Scientist: How does an antibody grip a greasy helical patch bordered by acidic side chains? That is the problem posed by this carrier domain-containing protein from Bacillota.

The target sequence is: MMKVSDYILKALQKEYSINSSTNLDEFNYVENGYVDSLGMIQFIVELEDEFNISFSDEEISSSEFQIVGSLIKMVERKINQ

The starting Fv is: VH: QVQLQQSGPELVRPGASVKMSCKASGYILYRHETHWVKQRPGQALEWIGMIYALLDVRTLNQKFRGKATLNVDKSSNTAYMQLSSLTSEDSAVYYCARLRNKMNYWGQGTTLTVSS VL: DIQMTQSPASLSASVGETVTITCRASENIDKRLTWYQQKQGKSPQLLVYNANKLAEGVPSRFSGSGSGTQFSLKINSLQPEDFGGYFCQHRDVIRTTFGGGTKLEVK

Predicted starting complex, target first:
């Protein structure tokens, strides 16, 4: 299983440039125009599949989900559940 | 135990519409994608479309635009497909499925027969 | 749209033989290829995911290989229960395409 942070950053850098100075705890990848509805579904499903997890309605709709650093922590927490 | 239970066989006349159901147990259906697949006797599987109800998103094979309509009822954990303007070409077995890498589940199929 | 070309369309073999079924994608799909077995009158059953990973409960005589555009399913030492239909599938999350299928028949 790939590290959560490595997987998420690799997926986002494919569509969006994230430089080394980016504060991941403040980077909202949704507000920066990265994701349409189909892209979000692909991202969610690929995350769930890679890490064998399932997101709730509350998690997907949260501000936490849209920020790279907090998404990483959310996925790490769900793996350990 | 994950299961997808589909509605029973349908015999309909040309020009009618039919609505098929796919009830999930063992997981929350609307939080995952549900695919629909057609198979005519002795022929290959043909993808119809997908619904991801949590985000209210649908994708359809172009061949089935205007033919198939996909919906989910969250309270009953059931996906539905409606086929309209039926012809003999619509006679087939129809499957619902969750097509994930590890969590790959198929319904048992619904047989549709369109005849006069 | 990604096209999946599966061959052969039909194949005859005896119990104990080894067979190989191939599937070619019209463009690079990495390892996003799935193999199914389908017995007559039944829904498909997962055999292999991610090109080369066996699904739970699938006998080790089945193996998948390939990446990119060229993929194979190999069945070593055929058993009577292995005769039936086989399909490849390109699985993308929001769209998918099936190969044309292979009917494996007893000789």
């Amino acid at each position: 299983m790939m590290k959560v942070s490595d997987y998420i950053l690799k997926a986002l850098q494919k569509e969006y440039s994230i430089n080394s100075s980016t504060n991941l705890d403040e980077f909202n990848y949704v507000e920066n125009g990265y994701v349409d509805s189909l892209g979000m579904i692909q991202f969610i499903v690929e995350l769930e599949d890679e890490f064998n997890i399932s997101f709730s309605d509350e998690e997907i709709s949260s501000s936490e989900f849209q920020i790279v650093g907090s998404l990483i922590k959310m996925v790490e927490r769900k793996i350990n559940q | 135990q994950v299961q997808l239970q589909q509605s029973g066989p349908e015999l309909v006349r040309p020009g009618a519409s039919v609505k098929m159901s796919c009830k999930a147990s063992g997981y929350i259906l609307y939080r995952h994608e549900t695919h629909w697949v057609k198979q005519r006797p002795g022929q290959a599987l043909e993808w119809i479309g997908m619904i991801y109800a949590l985000l209210d998103v649908r994708t359809l094979n172009q061949k089935f635009r205007g033919k198939a309509t996909l919906n989910v009822d969250k309270s009953s954990n059931t996906a539905y497909m409606q086929l309209s303007s039926l012809t003999s070409e619509d006679s087939a077995v129809y499957y619902c499925a969750r097509l994930r890498n590890k969590m790959n589940y198929w319904g048992q199929g619904t047989t549709l027969t369109v005849s006069s | 749209d990604i096209q999946m070309t599966q061959s052969p369309a039909s194949l005859s073999a005896s119990v104990g033989e080894t067979v190989t079924i191939t599937c070619r994608a019209s463009e690079n799909i990495d390892k996003r290829l799935t193999w199914y077995q389908q017995k007559q009158g039944k829904s498909p059953q997962l055999l292999v995911y991610n090109a080369n990973k066996l699904a739970e409960g699938v006998p080790s005589r089945f193996s998948g290989s390939g990446s990119g555009t060229q993929f194979s399913l190999k069945i070593n030492s055929l058993q009577p229960e292995d005769f039936g239909g086989y399909f490849c599938q390109h699985r993308d999350v929001i769209r998918t395409t099936f190969g044309g299928g292979t009917k494996l028949e007893v000789k």

Colleague: Every structure and every change in binding here comes from prediction, with nothing measured. Numbering runs sequentially along each chain; H: and L: mark the antibody's heavy and light chains, and unprefixed residues are the target's. The patch includes L38, I41 and V45, with E46, E48, D49 and D57 nearby. Each design is built on and compared with the best so far, the reference.

Scientist: Take H:H32Y, in CDR-H1, where histidine only grazes E48 and S54. Is binding increased, decreased or unchanged?

Colleague: Increased, in the prediction, so this becomes the reference. Tyrosine hydrogen-bonds to S54, probably thanks to its longer reach, and the H:K102 backbone gains a hydrogen bond to D49.

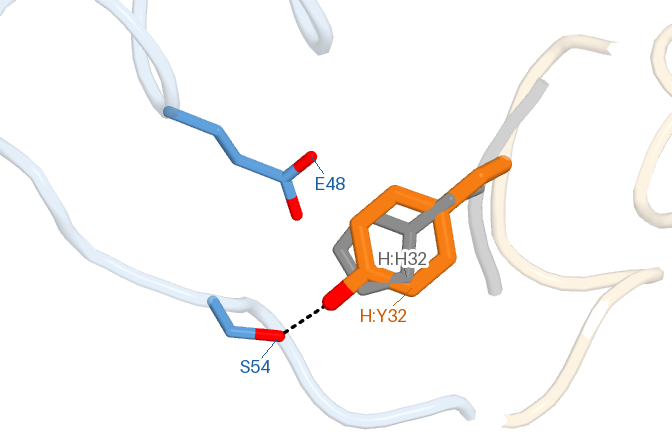
H:H32Y beside E48 and S54, with the old side chain gray, the new one orange and target residues blue. Dashes in these pictures mark polar contacts in a single prediction; the text follows the consensus of the predictions, so the two can differ.

Scientist: H:Y30 lies against D57 and hydrogen-bonds to it, while H:L54 in CDR-H2 brushes D57 and I60. What verdict would you give H:Y30G with H:L54Y?

Colleague: Unfavourable; predicted binding drops sharply. The new tyrosine rests against D57 and I60, but glycine loses contact, and the backbone bonds from H:N101 and H:K102 to D49 disappear. The added packing apparently cannot compensate.

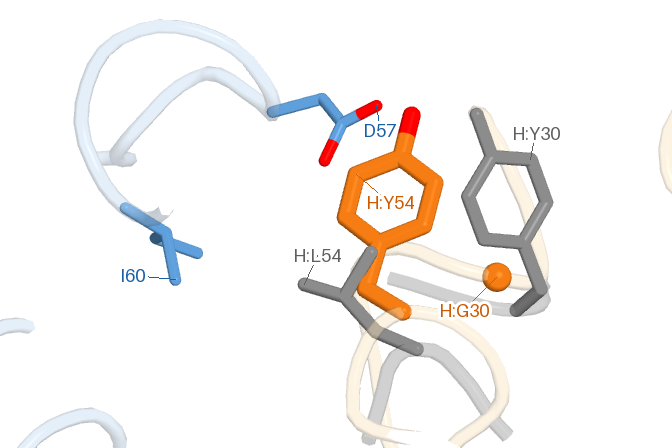
H:L54Y and H:Y30G with D57 and I60.

Scientist: H:R31 forms a salt bridge with D57, H:Y32 bonds to S54, and H:L54 skims D57 and I60. How do H:R31Y, H:Y32N and H:L54T together affect binding strength?

Colleague: Computed strength decreases greatly. H:Y31 meets S56 and D57, and H:T54 meets D57 and I60, but H:N32 hardly reaches S54. The salt bridge goes, along with hydrogen bonds to D57 and D49, suggesting that packing poorly replaces polar partners here.

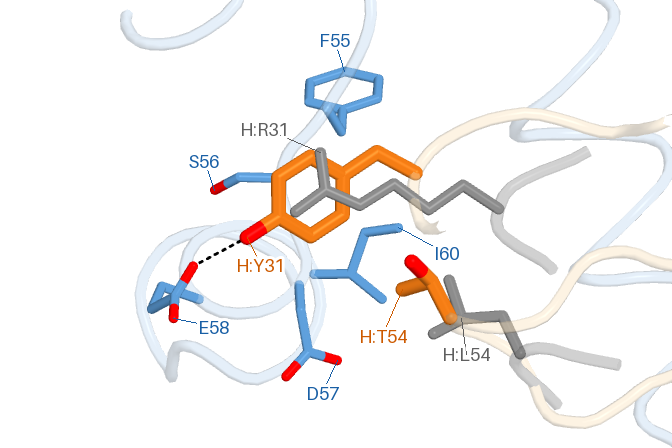
H:R31Y and H:L54T near S56, D57 and I60.

Scientist: H:L55 touches I41. L:R32 pairs with E46, though near the positive K14, and L:R91 pairs with D49. If I drop the design with H:L55I, L:R32S and L:R91S, am I missing a better binder?

Colleague: No, predicted binding declines steeply. The model cannot place the antibody reliably, so removing arginines that face acids is only a plausible cause.

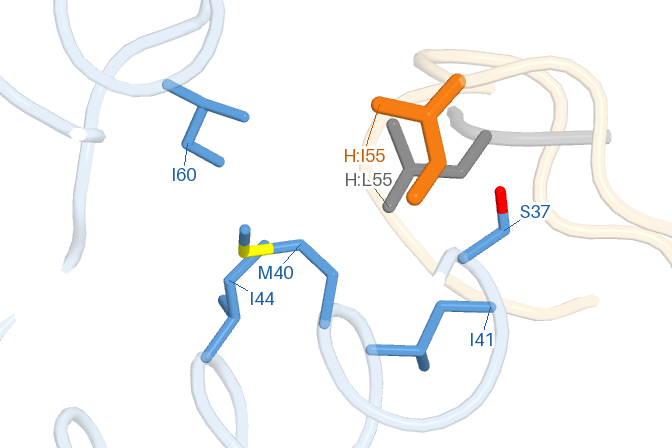
H:L55I amid M40, I41, I44 and I60.

Scientist: Consider H:Y32T, H:Y52F and L:R91K, whose present residues contact S54, I41 and D49, respectively. Does binding rise, fall or hold?

Colleague: It is predicted to fall a long way. Phenylalanine still covers I41, but threonine and lysine find no lasting partner, and H:N101 stops packing against D49. Keeping a positive charge evidently doesn't guarantee keeping a salt bridge.

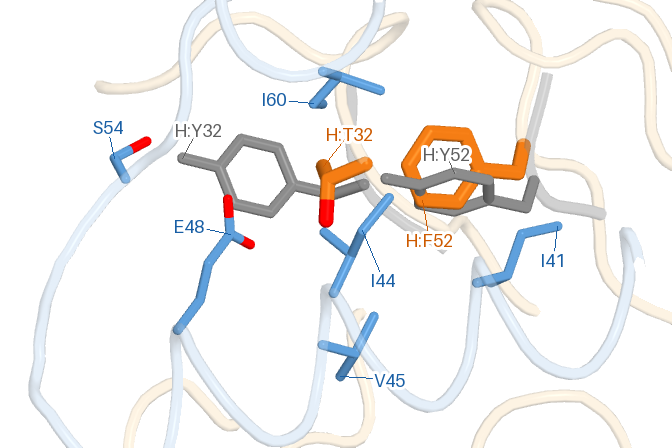
H:Y52F and H:Y32T with I41, V45, E48 and S54.

Scientist: What is your verdict on H:L55W with L:R32N, changing the leucine against I41 and the arginine paired with E46?

Colleague: Unfavourable; modelled binding goes down. Tryptophan spreads across I41, I44 and I60, and H:R100 gains a salt bridge to D49. However, asparagine leaves E46, and H:N101 and H:K102 lose hydrogen bonds to D49, which may outweigh those gains.

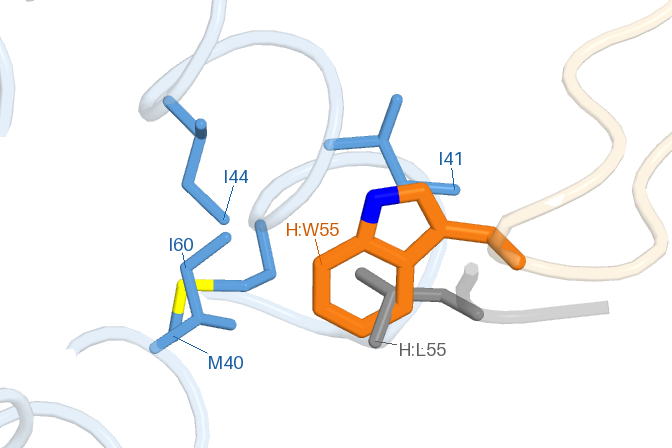
H:L55W among M40, I41, I44 and I60.

Scientist: Now L:R32S, again at the partner of E46, comes with L:I94Y, at a CDR-L3 residue resting on L38. What is the impact?

Colleague: Predicted binding weakens drastically, and no trustworthy arrangement emerges. Every design replacing L:R32 has lost ground, which hints that its salt bridge matters, although tyrosine's bulk could also contribute.

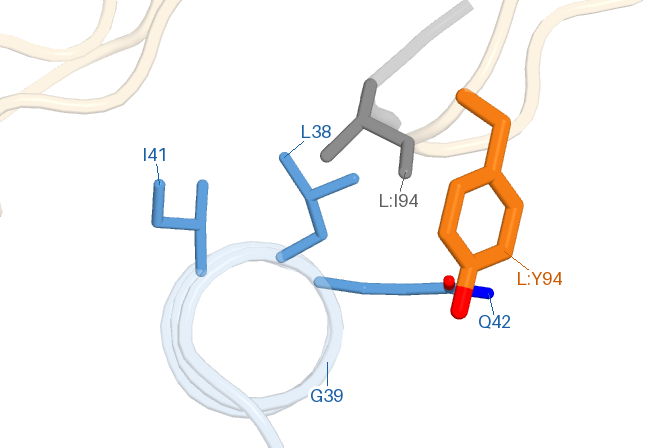
L:I94Y near L38, I41 and Q42, laid onto the reference's pose.

Scientist: H:L54 only skims D57 and I60, while H:N101 in CDR-H3 holds D49 through both side chain and backbone. I'm tempted to skip H:L54R with H:N101A. Would I miss a better binder?

Colleague: Yes, it is predicted to bind better, and both replacements enter the reference. Arginine forms a salt bridge with D57, hydrogen-bonds to the F55 backbone and lies against I60. Alanine keeps the backbone bond to D49, though H:K102 loses its own. A long, charged side chain seems suited to this mixed surface, but neither replacement is tested alone.

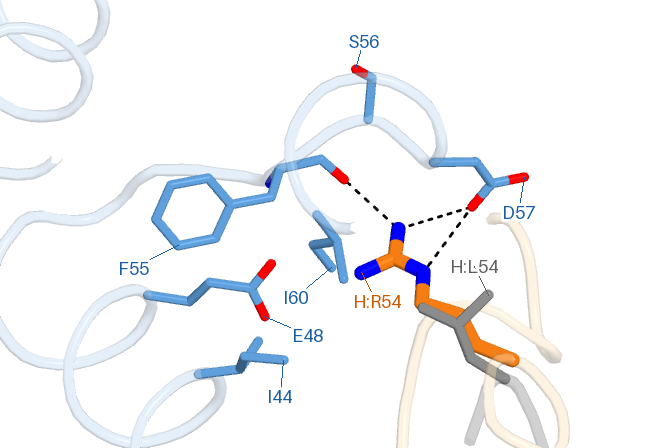
H:L54R with F55, D57 and I60.

Scientist: H:K102 now has no persistent contact. How would you classify H:K102R?

Colleague: Predicted binding is essentially unchanged, so the reference stands. Arginine just brushes D49 and N52, and L:I94 picks up Q42. Extra reach probably means little without a firm pairing.

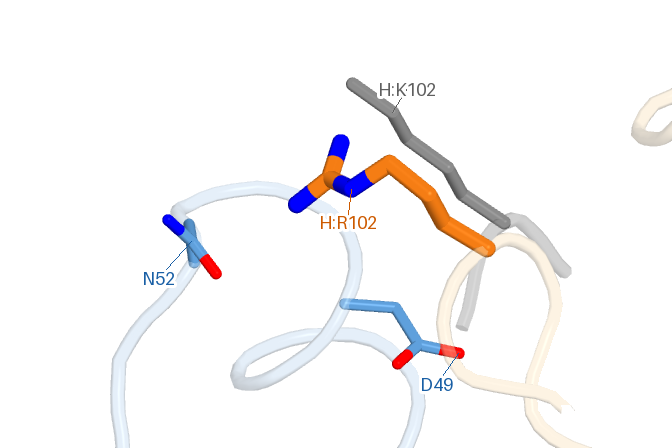
H:K102R near D49 and N52.

Scientist: H:V57 touches I41, H:A101 bonds to D49 through its backbone, and L:D30 has no regular partner. Your verdict on H:V57I, H:A101Y and L:D30E?

Colleague: Neutral; computed binding is about flat, and none is carried forward. Isoleucine adds S37, tyrosine leans on D49 while keeping the backbone bond, and glutamate stays unengaged. That bond's survival may explain why H:101 accepts such different side chains.

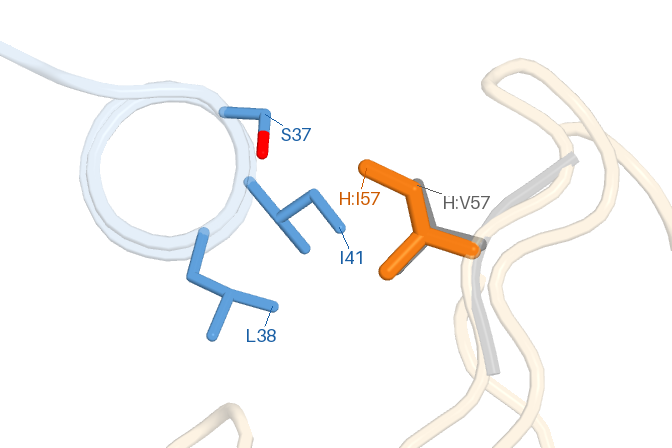
H:V57I beside S37, L38 and I41.

Scientist: H:E33 makes only glancing contact with V45. What does H:E33R do to binding strength?

Colleague: Predicted strength decreases dramatically, with no dependable placement of the antibody. The slight original contact doesn't explain that. Perhaps glutamate supports the surrounding loops; in any case, positive charge is not welcome everywhere against this acidic target.

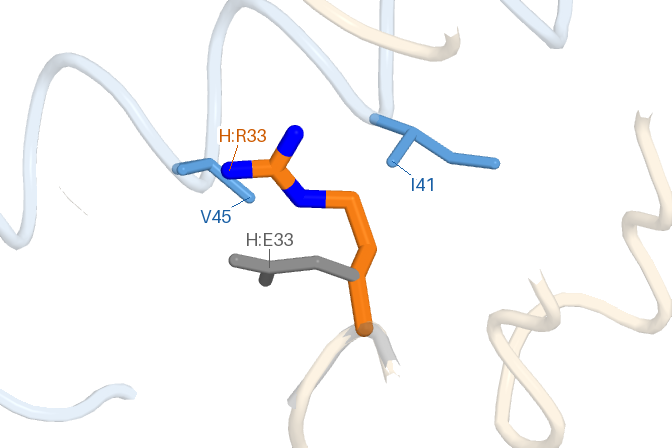
H:E33R near I41 and V45, laid onto the reference's pose.

Scientist: L:K31 has no settled contact, and L:I94 rests on L38. Would discarding L:K31D with L:I94F cost me a better binder?

Colleague: No, expected binding declines. Phenylalanine covers L38, I41 and Q42, H:R54 gains a salt bridge to E48, and aspartate touches nothing consistently. Those contacts don't explain the decline; added negative charge or an awkward ring might.

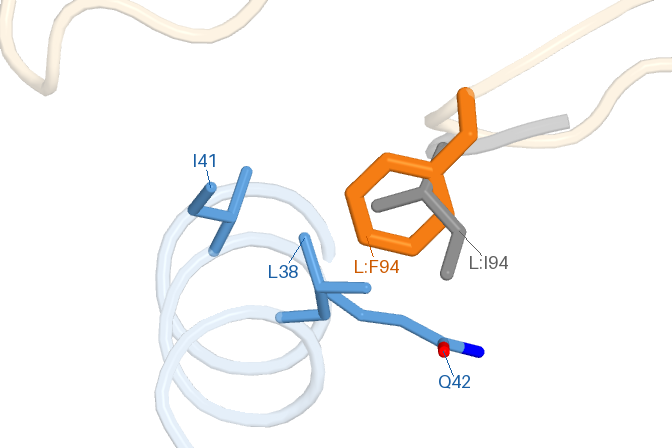
L:I94F against L38, I41 and Q42.

Scientist: H:E33 grazes V45, and L:V93 sits against Q42 and V45. With H:E33P and L:V93W, is binding up, down or level?

Colleague: Far down, by prediction. Proline makes no lasting contact, tryptophan spans L38, I41, Q42, V45 and E46, and the antibody shifts. H:R31 gains hydrogen bonds to S54 and F55, but H:Y30 lets go of D57 and H:Y32 of S54. Either the large ring or an altered loop could be responsible.

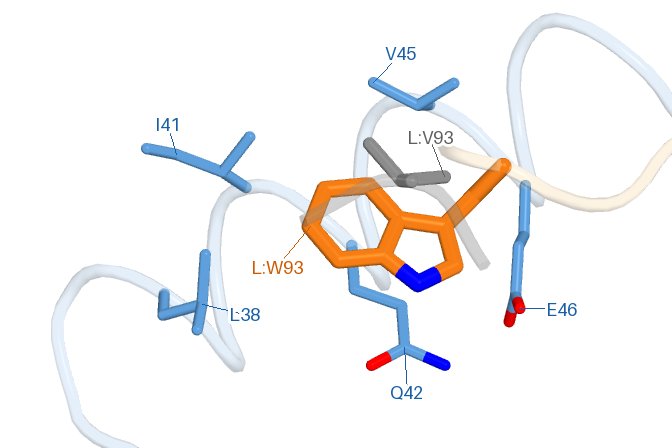
L:V93W with L38, I41, Q42, V45 and E46.

Scientist: H:Y30 holds D57, H:Y32 holds S54, and H:V57 touches I41. How do you judge H:Y30D, H:Y32E and H:V57S?

Colleague: Unfavourable; predicted binding goes down. Neither new acid engages, and serine merely skims S37, L38 and I41. H:R54 gains a bridge to E48, but L:D92 sits close to the like-charged E46. Trading tyrosines for acids probably suits this negative surface badly.

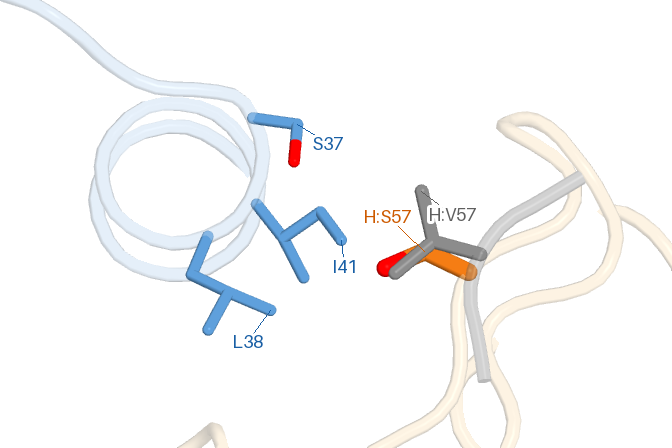
H:V57S near S37, L38 and I41.

Scientist: What is the impact of H:Y32H, H:E33N and L:I94M, at the residues bonding to S54, grazing V45 and touching L38?

Colleague: Modelled binding strength decreases severely, and the complex is too uncertain to read contacts from. This undoes the earlier gain at H:32 and again disturbs H:E33, but I can't apportion the loss.

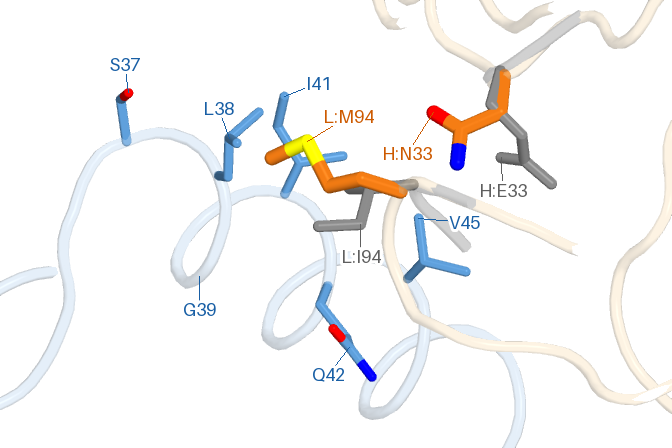
L:I94M and H:E33N near L38, I41, Q42 and V45, laid onto the reference's pose.

Scientist: H:M103 brushes N52, L:K53 has no stable contact, and L:D92 hydrogen-bonds to Q42. If I leave out the design with H:M103S, L:K53N and L:D92N, do I miss a better binder?

Colleague: Yes, keep it; predicted binding improves, making this the reference. L:N92 preserves the bond to Q42, L:I94 gains contact with Q42, and the other new residues stay unengaged. Removing a negative charge near E46 plausibly helps, though the replacements share the credit.

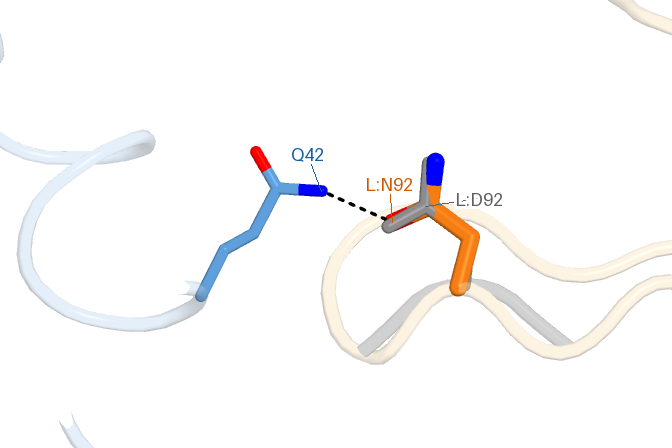
L:D92N beside Q42.

Scientist: H:Y30 holds D57, H:Y52 covers I41, and L:D30 has no partner. Classify H:Y30R, H:Y52F and L:D30Y for me.

Colleague: Predicted binding is decreased. Arginine makes a salt bridge with D57, phenylalanine stays on I41, and the new tyrosine finds no partner. Charge pairing may not replace H:Y30's combination of packing and hydrogen bonding, though the other replacements could matter too.

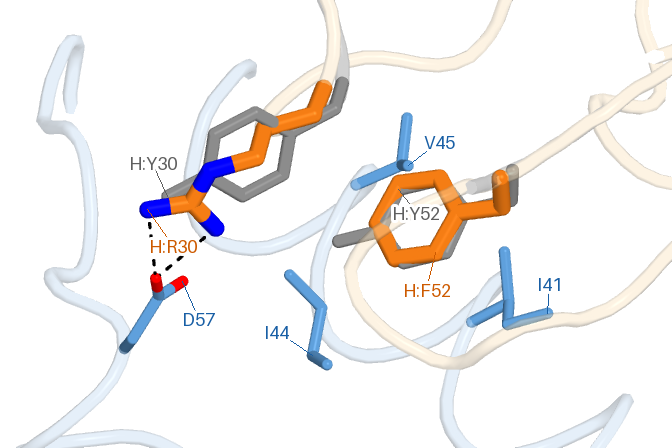
H:Y52F and H:Y30R with I41, I44, V45 and D57.

Scientist: L:I94 now lies against L38, I41 and Q42. What verdict does L:I94L get?

Colleague: Neutral; computed binding stays about level, and isoleucine remains. Leucine covers the same residues, although L:N92 loses its bond to Q42. A branched hydrocarbon of equal size seems to serve as well.

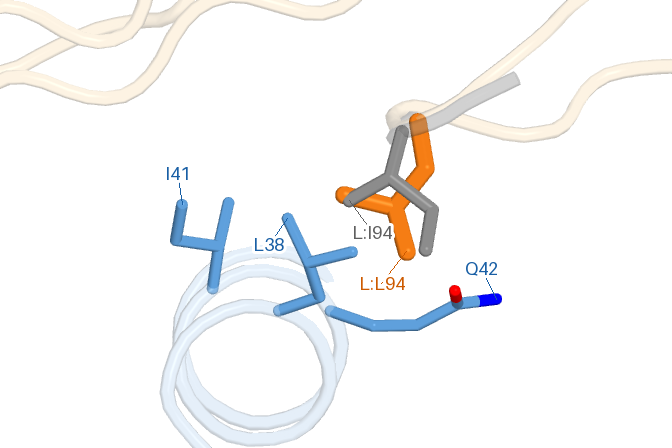
L:I94L against L38, I41 and Q42.

Scientist: Which design comes out best overall?

Colleague: The one carrying H:H32Y, H:L54R, H:N101A, H:M103S, L:K53N and L:D92N. Its modelled interface is confident, and it is predicted to bind far better than the start.

Its sequence is: VH: QVQLQQSGPELVRPGASVKMSCKASGYILYRYETHWVKQRPGQALEWIGMIYARLDVRTLNQKFRGKATLNVDKSSNTAYMQLSSLTSEDSAVYYCARLRAKSNYWGQGTTLTVSS VL: DIQMTQSPASLSASVGETVTITCRASENIDKRLTWYQQKQGKSPQLLVYNANNLAEGVPSRFSGSGSGTQFSLKINSLQPEDFGGYFCQHRNVIRTTFGGGTKLEVK

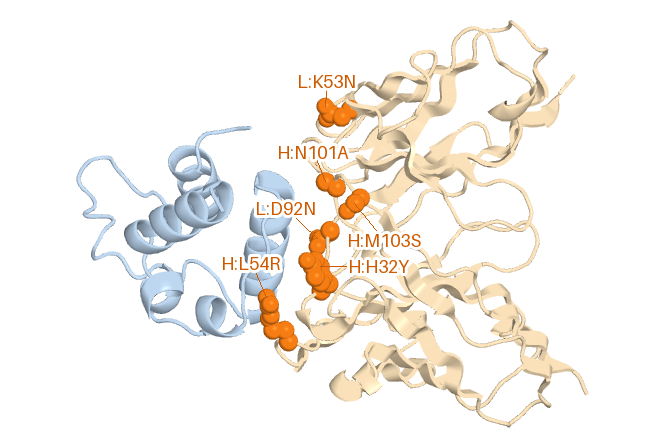
The whole final complex, with the target pale blue, the binder pale orange and side chains that differ from the start as orange spheres.

Scientist: So what does this target want from a binder?

Colleague: The predictions favour modest aliphatic side chains at L:93 and L:94 over the L38-to-V45 helix, with H:Y52 and H:V57 covering I41. Around that patch they favour well-placed arginines: H:R54 for D57, H:R100 for E48 and L:R32 for E46. They also favour tyrosine at H:30 against D57, a neutral hydrogen-bonding residue at L:92 for Q42, and a backbone bond from H:101 to D49. Tyrosine at H:32 helps too, although its bond to S54 is not evident in the final model.

They argue against replacing H:E33 and, less certainly because those replacements come in groups, against removing L:R32 or L:R91, putting acids in place of the CDR-H1 tyrosines, or crowding L:93 and L:94 with aromatic rings.